Client: How does a small helical binder grip a site where tryptophans and aliphatic side chains lie among acidic and basic ones? It has to cover the greasy surface without stranding a charge. My target is a GIY-YIG domain-containing protein.

Target sequence: MTAAVYMLRCADGSYYVGSTSAEDRERRLLEHQSGAYRGYTYSRRPVELVWSEEFDRLTDAYAAEHQIKGWSRAKKEALIRGDWAAIRELAKRR

Starting minibinder, 63 residues: MKRRMTFEEMREVSLALLEDFERNPGVEASRALVRRYARKYGKKYKNVDASSFVLFFLKHIAR

Folding the sequences together gives this model.
């Protein structure tokens, strides 16, 4: 089963990180945008999908979601632009 | 018959991939590089695919 981790940019500039089955990703995005979820994104709509990655195993997606969710804004923004070198430098905290 | 890539082998390949990221910036270029590395080493090692590199980066490089 293939899972997806995704990041949404909210109207207030904050980021939401979630995971779902890959086949459900489009439906999950529509649910966030339509207000079907009353959680974090509800009051911060509209939301924009800014990053997503698919994983072969749900447990791997869950681990990735939890790690990225705890990242600083700078690391999340580096992830969005695909800048893994910047992520590494930010993680070092020299 | 393929064997598992060791931690040290994975680290060295992942660091080489980081150098390629630096030479080829951008989201599309980064995704293409990950797919290329996964294809190259996935033919030789049984625990290597695109998500393996992303997970390795998250756990061991981006920390």

Consultant: We can compare each variant with the running best, initially your starting design. All structures and binding effects here are predictions; none are measurements. Edited residues always belong to the binder, and the partners they touch to the target.

Client: The first step puts phenylalanine in place of Leu18, which rests on target Trp84 and Arg88, and isoleucine in place of Arg63, which grazes Gln67 and Ala91. Could this cost the binder some grip?

Consultant: Yes, the predicted grip loosens. No reliable pose emerges, so contacts cannot tell us which edit is responsible.

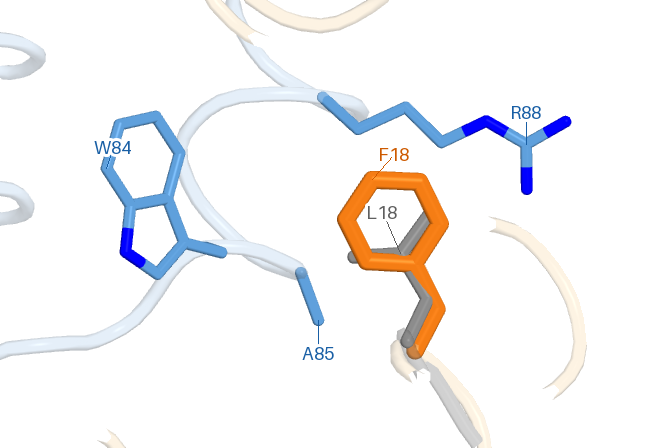
Phenylalanine in place of Leu18, overlaid on the earlier pose, with the old side chain gray, the new one orange, and target Trp84, Ala85 and Arg88 blue. Here and below, any dashes link polar atoms that lie close in one sampled model; the discussion ignores those that don't recur across predictions.

Client: What affinity change is expected with phenylalanine in place of Val54, which touches target Trp84 from helix 3?

Consultant: A large increase, making this the running best. The ring keeps Trp84 and reaches Trp51, Glu53 and Phe55, probably filling an aromatic hollow that valine cannot span. Binder Gly26 also gains a backbone hydrogen bond with target Gly82.

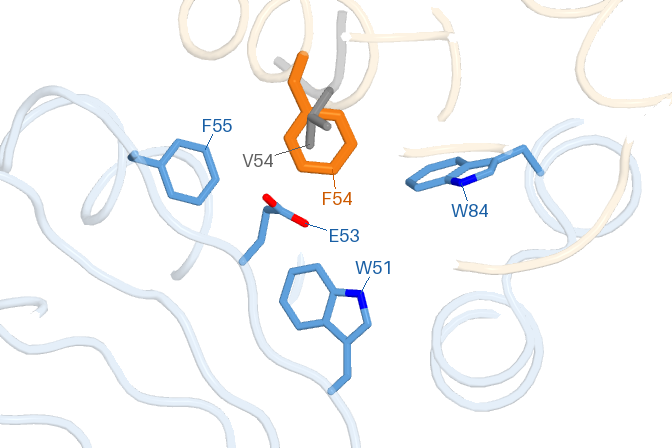
Phenylalanine in place of Val54, with target Trp51, Glu53, Phe55 and Trp84.

Client: Binder loop residue Asp49 now forms a salt bridge with target Arg57, close to Asp56. Glutamate in place of Asp49 would impair recognition. True?

Consultant: True, predicted recognition is greatly impaired. Glutamate loses the bridge and lies against Asp56, so the longer acid probably suffers repulsion without compensation.

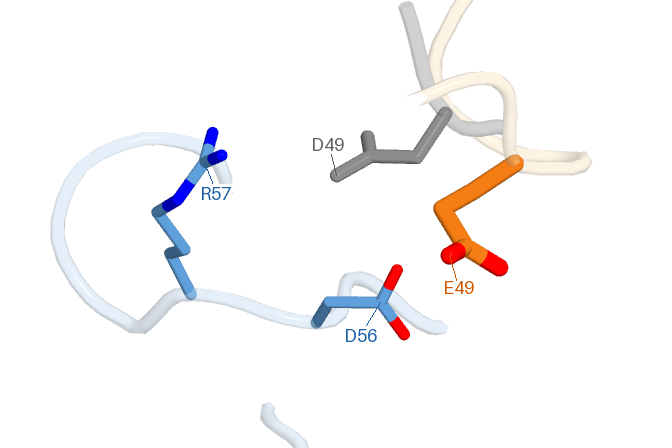
Glutamate in place of Asp49, with target Asp56 and Arg57.

Client: Take isoleucine in place of Leu18, glutamate in place of Val27, alanine in place of Arg31 and serine in place of Ala62. Leu18 touches target Arg88, Val27 touches Arg81, Arg31 bonds to Ser52 and Glu53, and Ala62 meets Trp71, Lys75 and Trp84. Does this reduce affinity?

Consultant: Yes, predicted affinity falls sharply, and the pose is uncertain. Removing the salt bridge to Glu53 may contribute, but no edit is isolated.

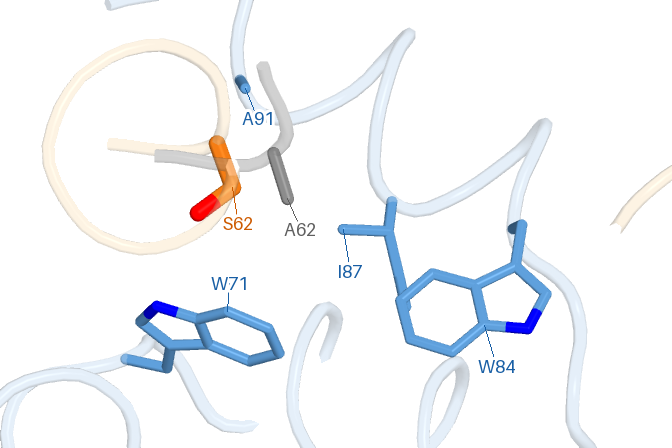
Serine in place of Ala62, with target Trp71, Trp84, Ile87 and Ala91.

Client: Could leucine in place of Ala62, the loop residue against target Trp71 and Trp84, cost some grip?

Consultant: Yes, the modelled grip loosens greatly. Leucine keeps both tryptophans and adds Ile87, but binder Leu58 loses Trp84. In this setting, the extra bulk may displace its neighbor.

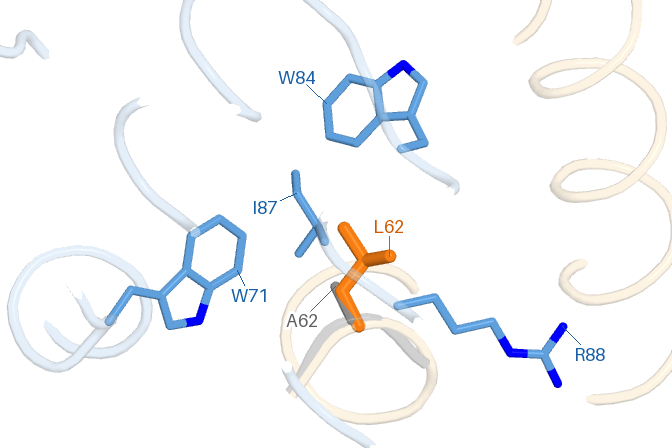
Leucine in place of Ala62, with target Trp71, Trp84, Ile87 and Arg88.

Client: Consider alanine in place of Pro25, valine in place of Ser52, serine in place of Phe57 and valine in place of Ala62. Pro25 grazes target Gly82, Ser52 grazes Arg57 and Asp60, Phe57 rests on Trp84, and Ala62 meets Trp71, Lys75 and Trp84. What is the expected affinity change?

Consultant: A large decrease, with no dependable pose. Losing aromatic cover over Trp84 is one possible cause among these edits.

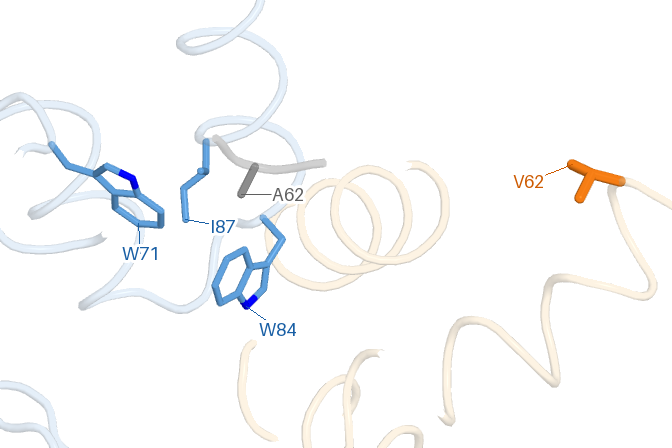
Valine in place of Ala62, overlaid on the earlier pose, with target Trp71, Trp84 and Ile87.

Client: In helix 3, Leu58 contacts target Ala64, Trp71 and Trp84. Valine in place of Leu58 would impair recognition. True?

Consultant: True, computed recognition is much poorer. Valine keeps Trp71 but trades Ala64 and Trp84 for Gln67 and Ile68, while binder Ala62 also loses Trp84. With these neighbors, the shorter side chain may seat the helix differently.

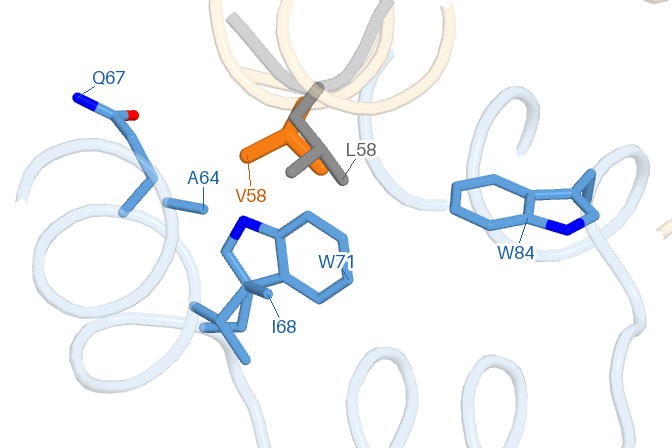
Valine in place of Leu58, with target Ala64, Gln67, Ile68, Trp71 and Trp84.

Client: Does proline in place of Arg63, whose backbone hydrogen-bonds to target Lys75, reduce affinity?

Consultant: Yes, predicted affinity decreases. Proline keeps that bond and touches Ala91, but binder Ala62 lets go of Trp71, Lys75 and Trp84. The rigid ring may redirect the binder's tail.

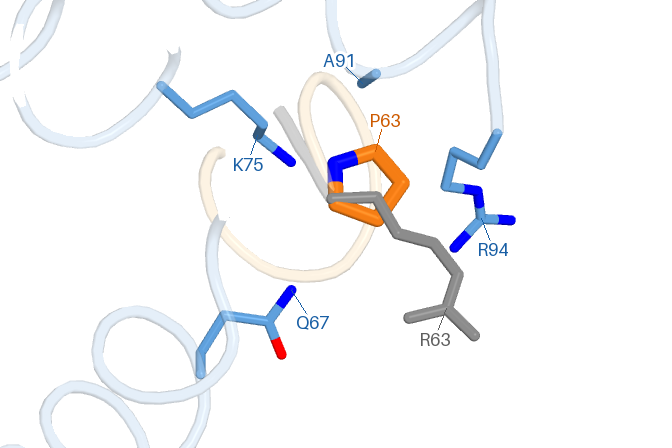
Proline in place of Arg63, with target Gln67, Lys75, Ala91 and Arg94.

Client: Combine valine in place of Leu58 with leucine in place of Ala62. Both old residues touch target Trp71 and Trp84. Could the pair weaken the grip?

Consultant: Yes, the predicted grip is far looser. Val58 meets Gln67, Ile68 and Trp71, while Leu62 lies on Trp84, Ile87 and Arg88. Shrinking one apparently does not suffice to accommodate the other.

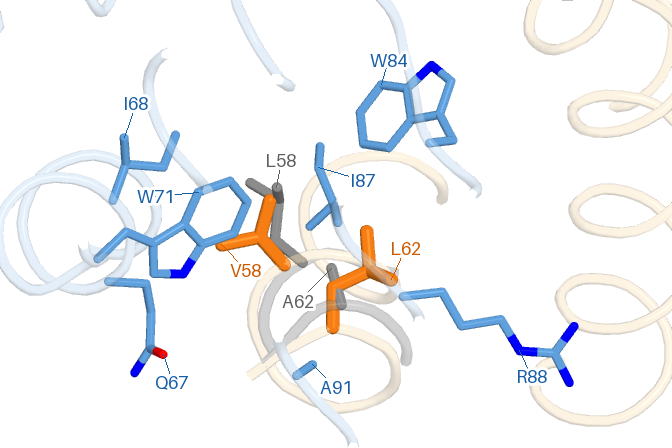
Valine in place of Leu58 and leucine in place of Ala62, with target residues including Ile68, Trp71, Trp84 and Ile87.

Client: What affinity change is expected from serine in place of Asp49, beside target Asp56 and Arg57, plus leucine in place of Ala62, beside Trp71 and Trp84?

Consultant: A large decrease. Serine hydrogen-bonds to Asp56 and leucine adds Ile87, but binder Leu58 again loses Trp84. Removing the charge repulsion, along with the salt bridge, does not seem to offset the disturbed packing.

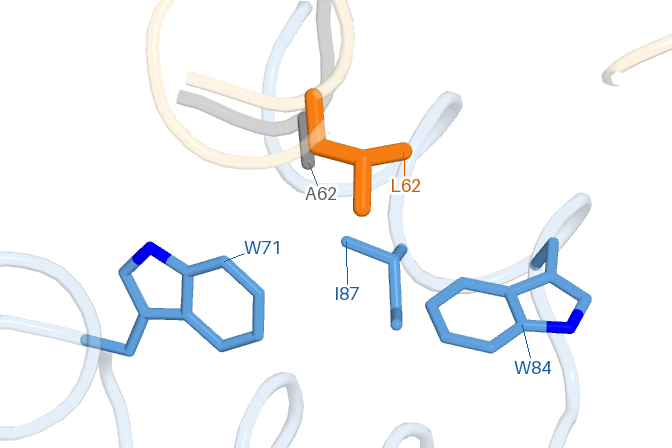
Leucine in place of Ala62, with target Trp71, Trp84 and Ile87.

Client: Take those same two edits and add methionine in place of Phe21, which touches target Trp84, and methionine in place of Val34, which has no steady partner. This would impair recognition. True?

Consultant: Not true; predicted recognition improves, and all four edits enter the running best. Met21 keeps Trp84, Ser49 bonds to Asp56, Leu62 lies on Trp84, Ile87 and Arg88, and Met34 makes no steady contact. Binder Leu18 and Glu22 gain Trp84, and Glu22 forms a salt bridge with Arg88.

Only the methionines distinguish this from the previous step, so one or both make the difference. Their flexibility may let the helices settle around Trp84.

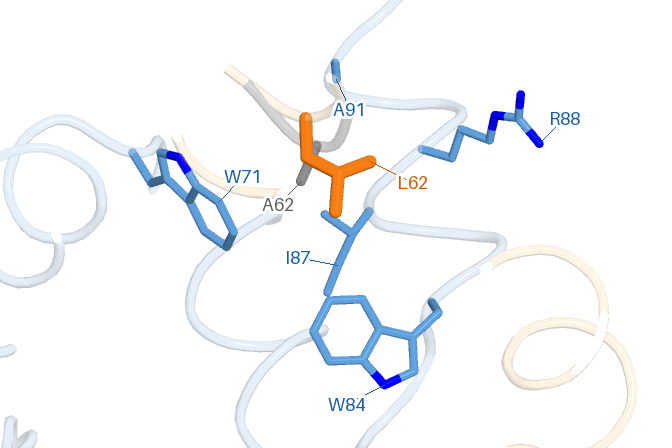
Leucine in place of Ala62, with target Trp71, Trp84, Ile87, Arg88 and Ala91.

Client: Next come alanine in place of Leu18, lysine in place of Glu22, isoleucine in place of Val27 and arginine in place of Phe54. The first two old residues hold target Trp84 and Arg88, Val27 skims Leu79 through Gly82, and Phe54 fills the aromatic hollow. Does affinity drop?

Consultant: Yes, computed affinity drops steeply. Ala18, Lys22 and Ile27 make only glancing contacts. Arg54 forms a salt bridge with Glu53 but abandons Trp51, Ile68, Leu79 and Trp84. The lost packing and broken Arg88 bridge probably outweigh that gain, though the edits cannot be separated.

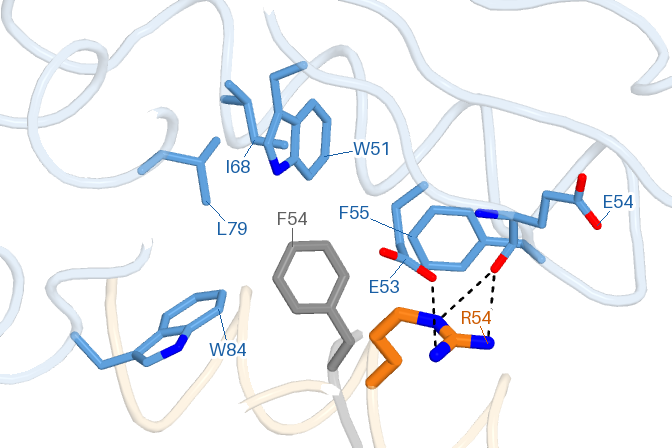
Arginine in place of Phe54, with target residues including Trp51, Glu53, Phe55 and Trp84.

Client: Consider glutamate in place of Leu18, alanine in place of Glu22, leucine in place of Val27 and leucine in place of Arg31. The first three start from the same contacts, while Arg31 bonds to target Ser52 and Glu53. Could this cost some grip?

Consultant: Yes, the predicted grip loosens greatly, leaving no trustworthy pose. The set removes the salt-bridge partners of Arg88 and Glu53 and puts charge at a nonpolar contact; any of these could matter.

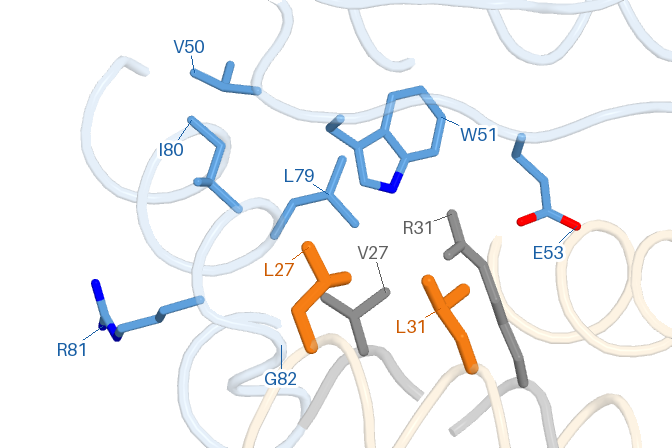
Leucine in place of both Val27 and Arg31, with target residues including Trp51, Glu53 and Arg81.

Client: What affinity change is expected from leucine in place of Phe57, now just brushing target Trp84, plus valine in place of Leu58, which contacts Ala64, Gln67, Ile68 and Trp71?

Consultant: An increase, so both join the running best. Leu57 has no steady partner, Val58 touches Ala64 and Trp71, and binder Met34 now reaches Trp84. Valine fared badly earlier, so its effect probably depends on Leu57 or the edits already carried forward.

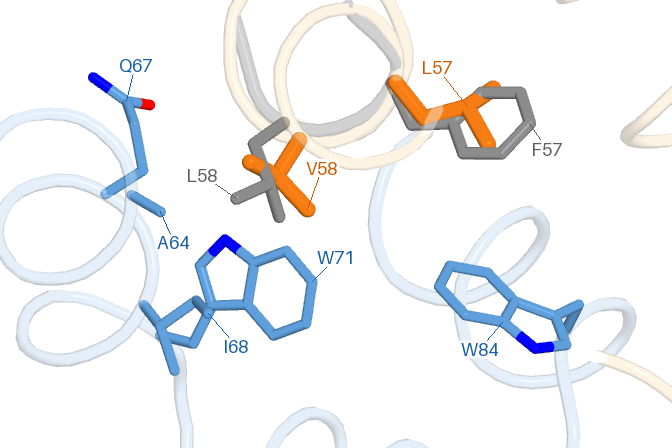
Leucine in place of Phe57 and valine in place of Leu58, with target Ala64, Gln67, Ile68, Trp71 and Trp84.

Client: Binder Met21 touches target Trp84, and Leu62 lies on Trp84, Ile87 and Arg88. Histidine in place of Met21 with phenylalanine in place of Leu62 would impair recognition. True?

Consultant: True, modelled recognition is impaired. His21 adds a bond to the Gly82 backbone and Phe62 adds Trp71, but binder Glu22 loses Trp84 and its Arg88 bridge. Either ring might cause that unfavorable trade.

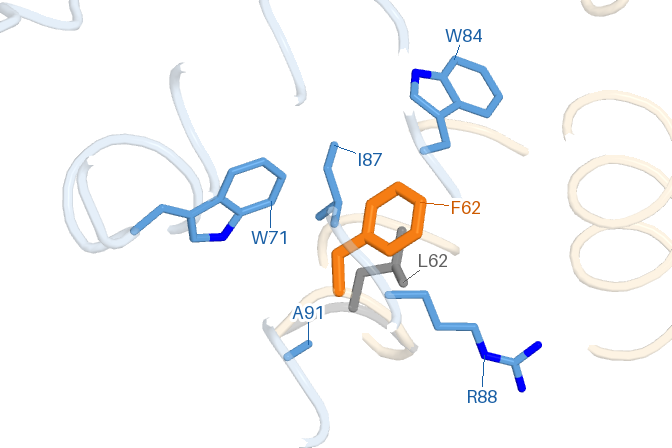
Phenylalanine in place of Leu62, with target Trp71, Trp84, Ile87, Arg88 and Ala91.

Client: Does leucine in place of Lys59, which grazes target Gln67 from helix 3, reduce affinity?

Consultant: No, predicted affinity is about steady, and the running best stands. Leucine settles against Ala63 and Gln67, perhaps too near the rim to add much.

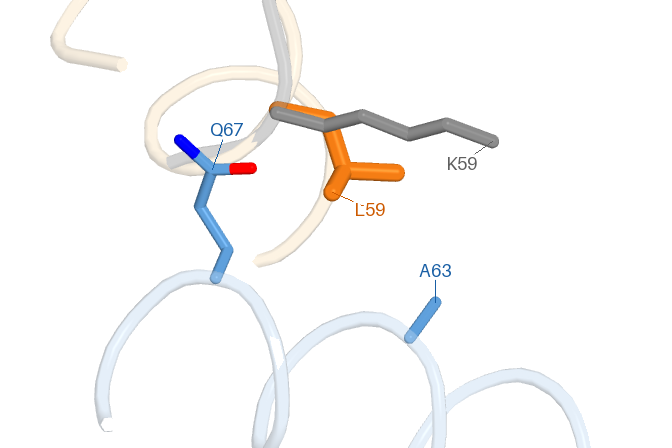
Leucine in place of Lys59, with target Ala63 and Gln67.

Client: Could isoleucine in place of Val58, against target Ala64 and Trp71, plus proline in place of Arg63, backbone-bonded to Lys75, cost some grip?

Consultant: No, the computed grip stays about as before, and neither edit is kept. Ile58 adds Gln67, Ile68 and Trp84, while the Pro63 backbone bonds to Trp71 and Lys75. Proline alone hurt earlier, so the effects may cancel, or both may be neutral here.

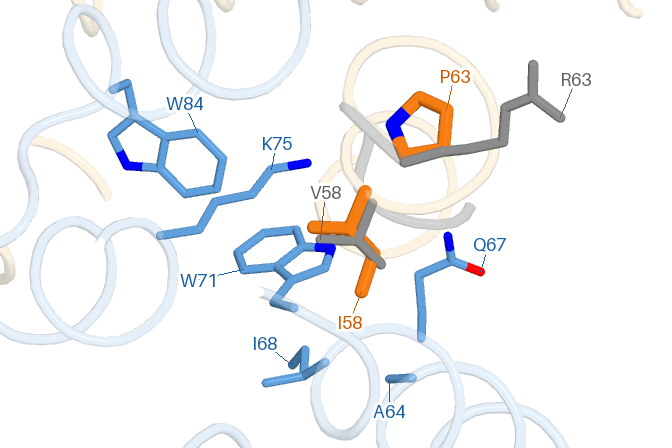
Isoleucine in place of Val58 and proline in place of Arg63, with target residues including Ile68, Trp71, Lys75 and Trp84.

Client: What affinity change is expected from arginine in place of Ser30, which hydrogen-bonds to target Trp84, plus tyrosine in place of Leu62, against Trp84, Ile87 and Arg88?

Consultant: A large decrease. Arg30 trades that hydrogen bond for a salt bridge with Glu53, and Tyr62 adds Trp71. Binder Leu18 and Met34 both lose Trp84, suggesting that one or both larger residues disrupt the fit around it.

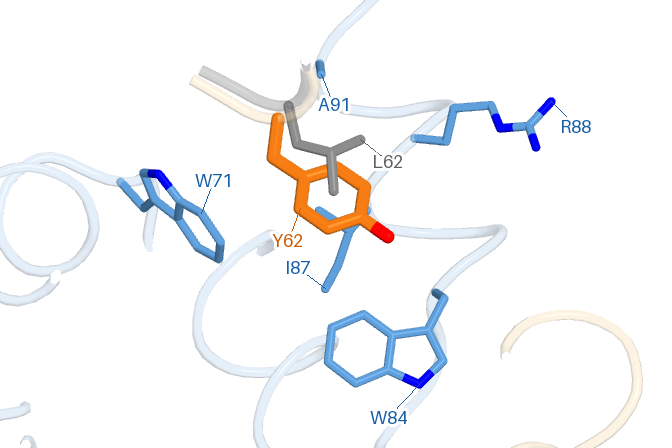
Tyrosine in place of Leu62, with target Trp71, Trp84, Ile87, Arg88 and Ala91.

Client: Which design ranks highest overall?

Consultant: The one carrying Met21, Met34, Ser49, Phe54, Leu57, Val58 and Leu62. It is predicted to bind far better than the start, with a confidently modelled interface.

Its sequence: MKRRMTFEEMREVSLALLEDMERNPGVEASRALMRRYARKYGKKYKNVSASSFFLFLVKHILR

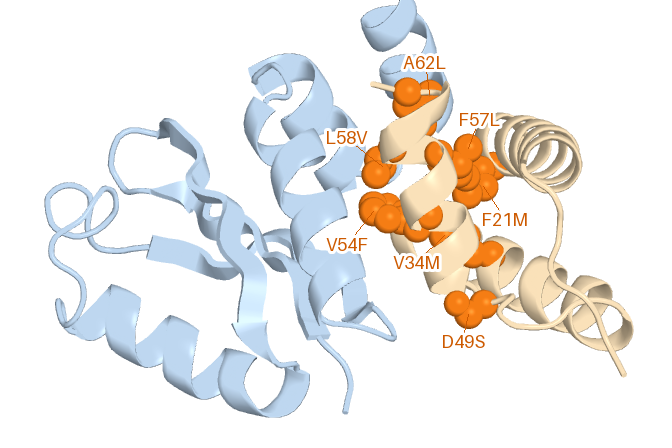
The final complex, with the target pale blue, the binder pale orange and side chains that differ from the start as orange spheres.

Client: So what does this target want from a binder?

Consultant: Most clearly, the predictions favor an aromatic ring at binder position 54, among target Trp51, Phe55 and Trp84. They also favor surrounding Trp84 with aliphatic or flexible nonpolar side chains at binder positions 18, 21, 34 and 62, plus a small hydrogen-bonding one at 30. An aliphatic residue at 58 covers target Ala64 and Trp71. The preferred sizes at 58 and 62 depend on the rest of the binder, since edits that lose alone there appear in the best design.

Around that core, the favored design pairs binder Glu22 with target Arg88, Arg31 with Glu53, and Ser49 with Asp56, while its backbone bonds to target Gly82 and Lys75.

The predictions disfavor a longer acid at binder position 49. Less certainly, because those edits come in groups, they argue against charge at 18 or 54, aromatic rings at 62, and giving up the salt bridges at 22 and 31.